# Editing a nanobody against a Lokiarchaeota ferredoxin domain protein

Our target was a (2Fe-2S) ferredoxin domain-containing protein from Candidatus Lokiarchaeota.

Target sequence: MAKIDLKICCGMNCLAHGGQELLDLVEDNPKYESFIDLTCVECQNTCGERGYNSPVVVINNQVYSNMTAQHLMKLLDKLINDLVAK

Starting nanobody, numbered sequentially along the chain: QVQLVESGGGLVRTGGSLRLSCAASGSSSSIDILKWYRQAPGLQREWIATILDDGGQWYASSVEGRFTGSRENEETVYLYLNNLEPEDTAVYYCEVLFEDDIEYYWGQGTQVTVSS

Here is the predicted structure of the unmutated complex.
């Protein structure tokens, strides 16, 4: 069964600037457990040089900086709906 | 029924600009998520942008700062391509999900050619 690849930057600065909220949202929601392959990754340089691009996530190799909980849920829910439709 | 048409491609010199459009017809609901991809000959299709109906926008690092998406209305989204380089030569595609749909739709693509 195909899963959505989600990487969340778990560097200290990213977690402090919204990353912890995103991590909790995905880990605490049972509907995501069957569809999301969540990985905690070190800083990917997309947030380090600019300092304020946190939080950064990667969804199926597509990089999203300044991600919010609202936008992450929207993207994940639609990807899950696509997998279920198949 | 649902049709997606990309347009606006063409031949342009290095440093030039183009505006691509992705226009949807036949849907009873508005565009929810739109992604732009491109595919150069012999390469895999590359994601370049995601544009949401609420204003969220993200770009691949290869085009960030040069390409800008803009939602014209519920059925049309533009992609402005600025400071074009020969490596931007590709067929550009939009992929669209409508608000009340679970199925993504693709257009046929529009060719962008950047001469040096």
């Amino acid at each position: 069964m195909a899963k959505i690849d989600l990487k969340i930057c778990c560097g200290m600065n990213c977690l402090a600037h919204g990353g912890q909220e995103l991590l909790d949202l995905v880990e605490d929601n049972p509907k995501y457990e069957s569809f999301i392959d969540l990985t905690c990754v070190e800083c990917q340089n997309t947030c380090g040089e600019r300092g304020y691009n946190s939080p950064v996530v990667v969804i199926n190799n597509q990089v999203y900086s300044n991600m919010t909980a609202q936008h992450l849920m929207k993207l994940l829910d639609k990807l899950i709906n696509d997998l279920v439709a198949k | 029924q649902v049709q997606l048409v990309e347009s606006g491609g063409g031949l342009v010199r290095t440093g030039g600009s183009l505006r691509l459009s992705c226009a949807a017809s036949g849907s009873s609901s508005s565009i929810d998520i739109l992604k732009w991809y491109r595919q150069a000959p012999g390469l895999q299709r590359e994601w370049i942008a995601t544009i949401l109906d609420d204003g969220g926008q993200w770009y691949a690092s290869s085009v960030e700062g040069r390409f800008t998406g803009s939602r014209e209305n519920e059925e049309t989204v533009y992609l402005y391509l600025n400071n074009l380089e020969p490596e931007d030569t590709a067929v550009y595609y939009c992929e669209v999900l409508f608000e009340d749909d679970i199925e993504y739709y693709w257009g046929q693509g529009t060719q962008v050619t950047v001469s040096s």

Every structure and binding effect here was predicted by computation, and none was measured.

## The CDR2 tryptophan and CDR3

The first candidate made two edits to the nanobody, W58→I and E99→M, and ranked far worse than the start. W58 had lain against target Y64, S65, M67 and H71 and hydrogen-bonded to the S65 backbone, while the backbone of E99 had bonded to target K78. The variant could not be placed reliably. Isoleucine lacks tryptophan's broad ring and its NH, a plausible cause, although the two edits were not separated.

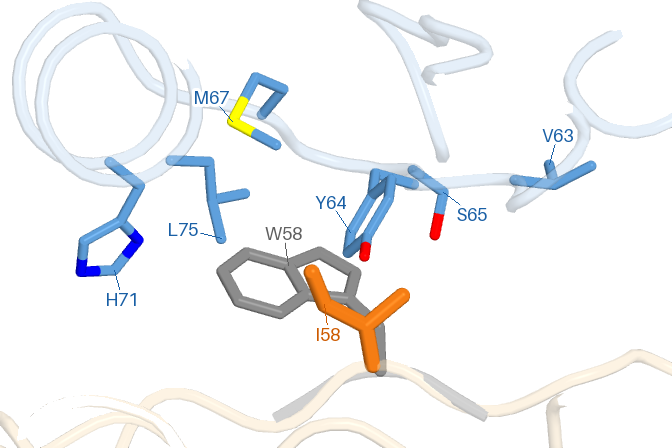
W58→I is laid onto the earlier pose, with the old side chain gray, the new one orange, and target residues including Y64, S65, M67 and H71 blue. Each close-up shows one of several predicted models, with close polar atoms joined by dashes; the text goes by what most predictions agree on, which may be fewer bonds.

Next came E103→P with Y104→W, and this candidate ranked better. E103 had made no steady contact, and proline only grazed target D82. Tryptophan rested against D82, as tyrosine had. A larger ring, a stiffer loop or one less negative charge near that aspartate could each have helped. Both edits went into the running best.

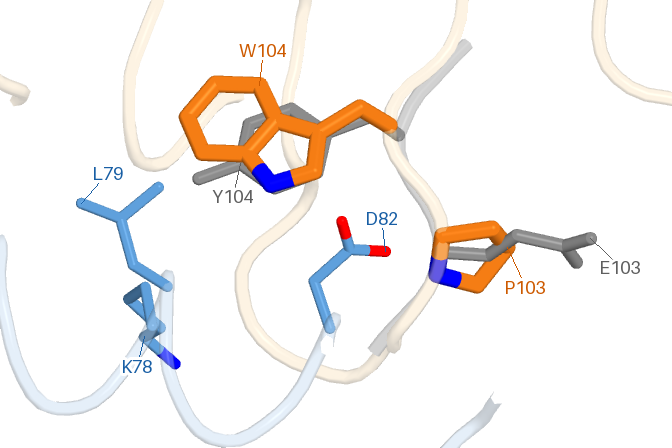
E103→P and Y104→W appear beside target K78, L79 and D82.

## Polar contacts in CDR1 and CDR2

With D32→L and K35→I, predicted affinity fell sharply. Consider what those side chains had been doing: D32 formed salt bridges with target K74 and K78, and K35 hydrogen-bonded to target Q62 and leaned against it. Hydrocarbon side chains can make neither kind of bond, which may be why no convincing binding mode emerged.

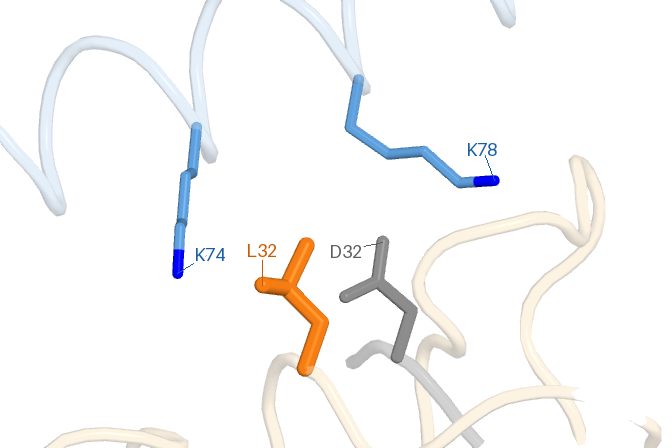
D32→L is shown with target K74 and K78.

T50→S, on its own, ranked far worse than the running best. Threonine had both hydrogen-bonded to target Y64 and packed against it, whereas the serine variant's placement was uncertain. Notice that serine keeps the hydroxyl and gives up only a methyl group. That methyl probably filled space against Y64 or held the hydroxyl in position.

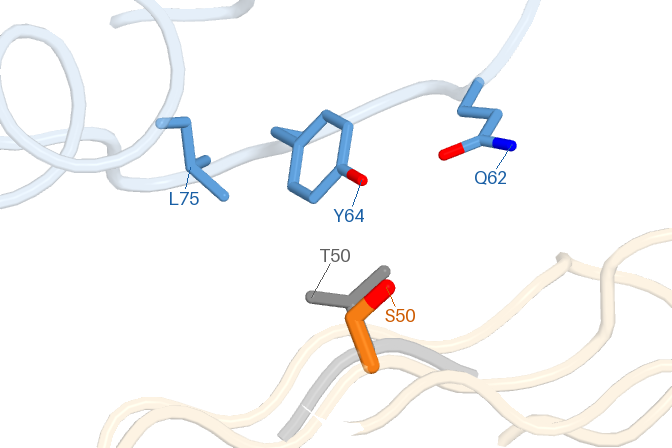
T50→S is overlaid on the earlier pose near target Q62, Y64 and L75.

## CDR3 along the target helix

The edit I102→Y left predicted affinity about where it was. Isoleucine had touched target A85, and tyrosine reached both N81 and A85, but binder I33 lost its contact with target L75. The gain and loss may have cancelled, and the running best kept isoleucine.

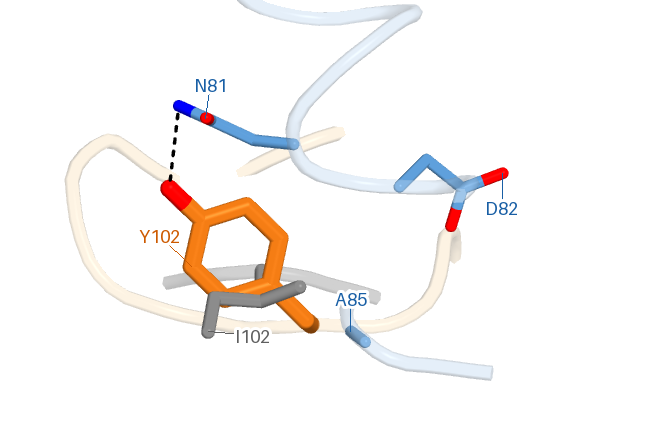
I102→Y is drawn with target N81, D82 and A85.

The following candidate paired I102→Y with L97→A and was far superior by the score, becoming the running best. Alanine still lay against target K78, while position 102 gave up A85 and had no steady partner. The gains came elsewhere, all around target K78: binder D32 packed against it, the F98 backbone hydrogen-bonded to it, and W104 bonded to its backbone. Since I102→Y alone had been neutral, the comparison pointed to L97→A, possibly in concert with the tyrosine. A smaller side chain may have let its neighbours close around the lysine.

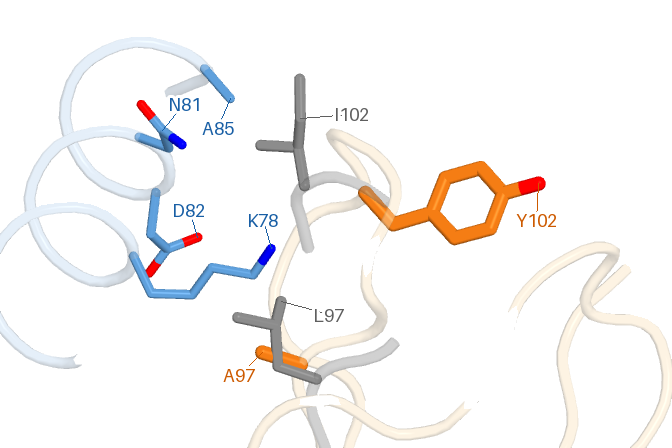
L97→A and I102→Y appear with target K78, N81, D82 and A85.

## Around target Q62 and the helix lysines

Combining K35→D with F98→W was expected to hurt badly. K35 had bonded to target Q62 and F98 had reached target K78 through its backbone, but the new complex was too uncertain to read. Shortening residue 35 and reversing its charge could have broken the Q62 contact, or tryptophan could have crowded the loop.

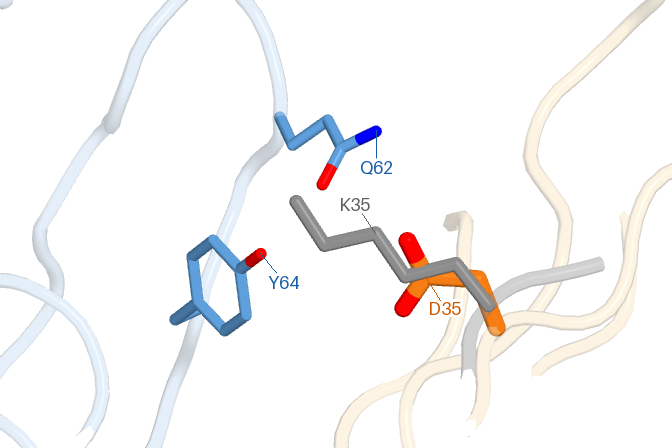
K35→D is shown beside target Q62 and Y64.

D32→N together with L52→I ranked far worse. D32 had bridged target K74 and K78, and L52 had nestled against target H71 and K74. No dependable pose remained. Asparagine keeps aspartate's shape without its charge, and isoleucine branches closer to the backbone than leucine, so either could have disturbed the fit to the helix.

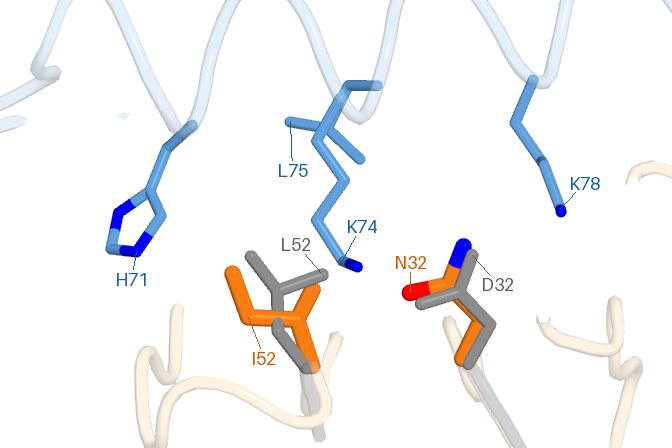
D32→N and L52→I are laid onto the earlier pose with target H71, K74, L75 and K78.

Predicted affinity also fell steeply for D32→Y with P103→L, and the binder's position was left unresolved. P103 had only brushed target D82, so the lost charge at 32 was the more obvious suspect, although proline might have mattered to the loop's shape.

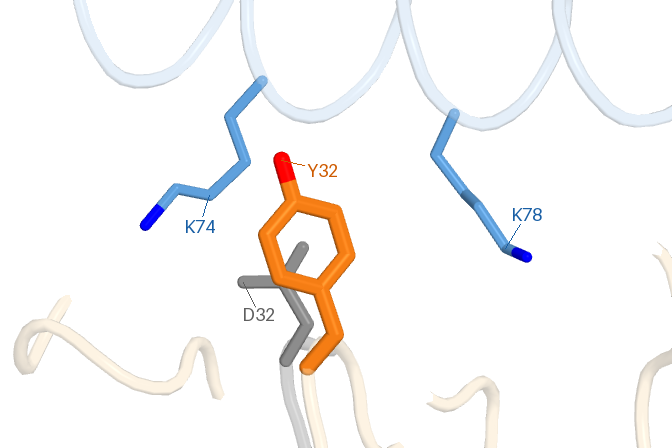
D32→Y is drawn with target K74 and K78.

## The middle of CDR3

With the single edit F98→L, predicted affinity rose, and leucine joined the running best. The residue's own contact, a backbone hydrogen bond to target K78, was unchanged. Further along the loop, however, Y102 now lay against target N81 and V84 and made a backbone-to-backbone hydrogen bond with D82. The benefit therefore looked indirect, as though removing the ring had let CDR3 settle along the helix.

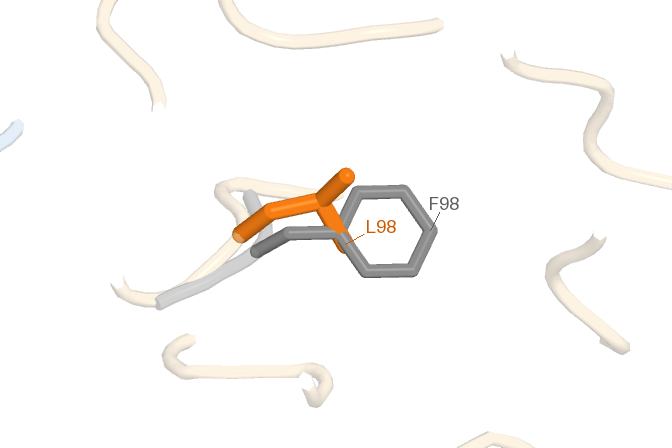
F98→L is shown with no target residue close enough to draw.

A candidate carrying Y102→L and P103→E was far inferior by the score. Leucine kept target N81 but lost V84 and the backbone bond to D82. Proline had by now been resting on target A85, whereas glutamate only skimmed D82 and A85. Although the binder's D101 backbone gained a bond to target K78, A97 lost its packing there, and the W104 backbone lost a bond to target D82. The loop seemed to have shifted, perhaps through the loss of either ring or the return of an acid near D82.

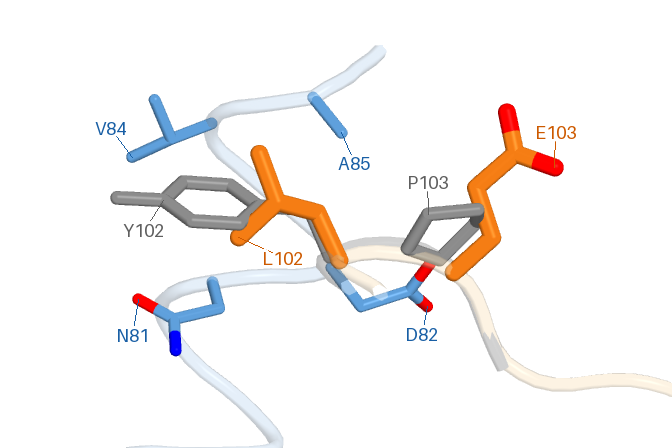
Y102→L and P103→E appear with target N81, D82, V84 and A85.

Then came D100→V with D101→M, which ranked far worse. Both aspartates had made only glancing contact with target K78; methionine did the same, and valine had no steady partner. Binder D54 gained packing on target H71, but Y102 lost target V84 and its backbone bond to D82, and P103 lost target A85. The aspartates may thus have supported the loop's shape, or offered favourable charge near the lysine.

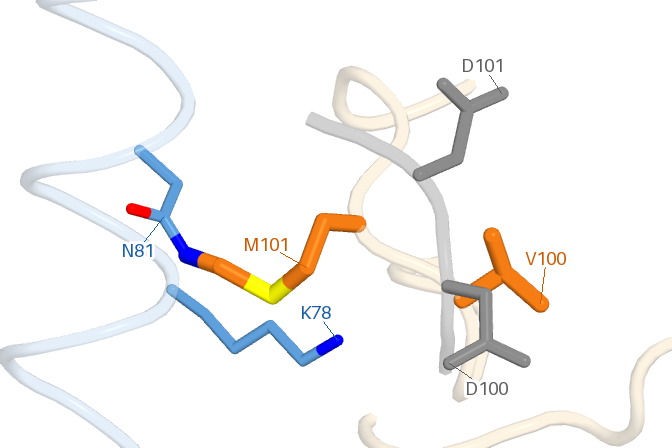
D100→V and D101→M are shown near target K78 and N81.

## The face from target Y64 to D82

D32→H with T50→L was expected to hurt greatly, and gave no trustworthy complex. Histidine, usually neutral, could not replace D32's salt bridges to target K74 and K78. Leucine lacked the hydroxyl that T50 had offered target Y64. Either loss might have been enough.

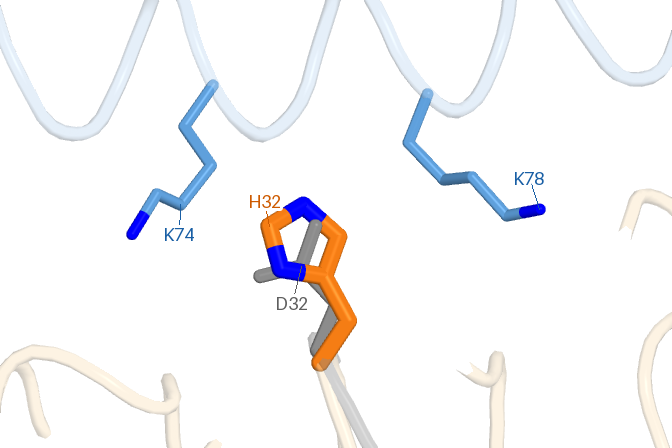
D32→H appears beside target K74 and K78.

For G56→R alone, predicted affinity fell a long way. Glycine had scarcely touched target H71, and the variant had no reliable placement, so the contacts did not explain the result. Arginine may have been too bulky, or the CDR2 turn may have needed glycine's backbone freedom.

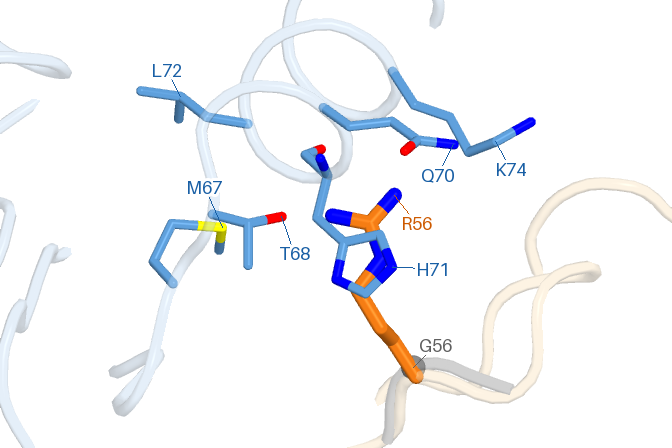
G56→R is overlaid on the earlier pose near target M67, Q70, H71 and K74.

Pairing D32→Y with W104→F ranked far worse than the running best, and the pose became uncertain. W104 had covered target K78, L79 and D82 and hydrogen-bonded to the K78 backbone. Phenylalanine is smaller and has no ring NH. But remember that tyrosine also removed the charge facing target K74 and K78, so the cost of W104→F itself stayed unknown.

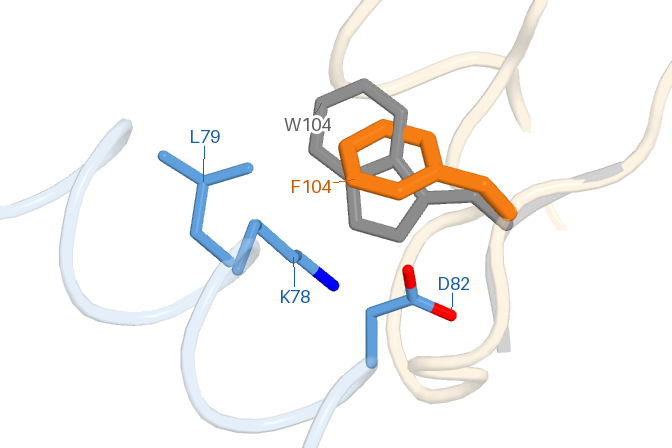
W104→F is laid onto the earlier pose with target K78, L79 and D82.

The candidate with D54→Y and W58→T was far inferior by the score. D54 had hydrogen-bonded to target H71, and W58 had spanned target Y64, S65, M67 and H71; no credible arrangement replaced those contacts. As with isoleucine earlier, a small branched residue at 58 probably left that patch uncovered, though D54→Y may have contributed.

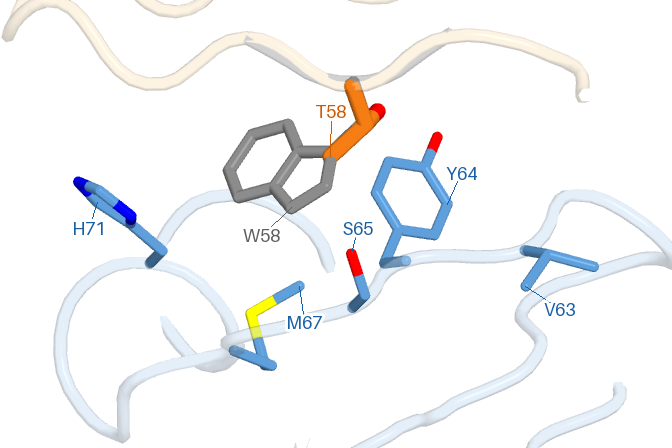
W58→T is overlaid on the earlier pose with target Y64, S65, M67 and H71.

## The interface as a whole

The best design overall was the candidate that added F98→L. It carried L97→A, F98→L, I102→Y, E103→P and Y104→W, all in CDR3, and ranked far better than the start, with a confidently predicted interface.

Final sequence: QVQLVESGGGLVRTGGSLRLSCAASGSSSSIDILKWYRQAPGLQREWIATILDDGGQWYASSVEGRFTGSRENEETVYLYLNNLEPEDTAVYYCEVALEDDYPWYWGQGTQVTVSS

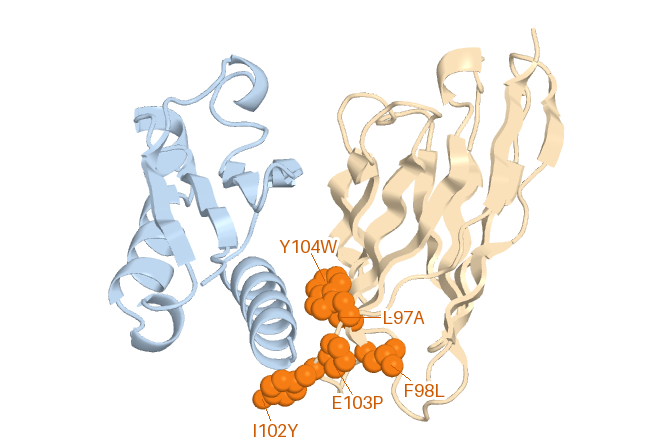
The whole final complex shows the target in pale blue, the binder in pale orange, and side chains that differ from the start as orange spheres.

So what did this target want from a binder? Opposite its K74 and K78, the predictions favored acids, supplied by D32 and D53. Around its Y64 and H71, they favored threonine at 50, glycine at 56 and a broad aromatic at 58, alongside L52 and D54. Its Q62 took hydrogen bonds from binder K35 and Y37. Among these positions, only 50 and 56 were tested singly, and 37 and 53 were never edited.

In CDR3, the predictions favored a loop fitted closely to the helix from target K78 to A85, with a small residue at 97, leucine over phenylalanine at 98, and the combination of Y102, P103 and W104. They argued against removing the charge at 32, replacing the lysine at 35, shrinking 50 or 58, putting arginine at 56, or making 100 and 101 hydrophobic together.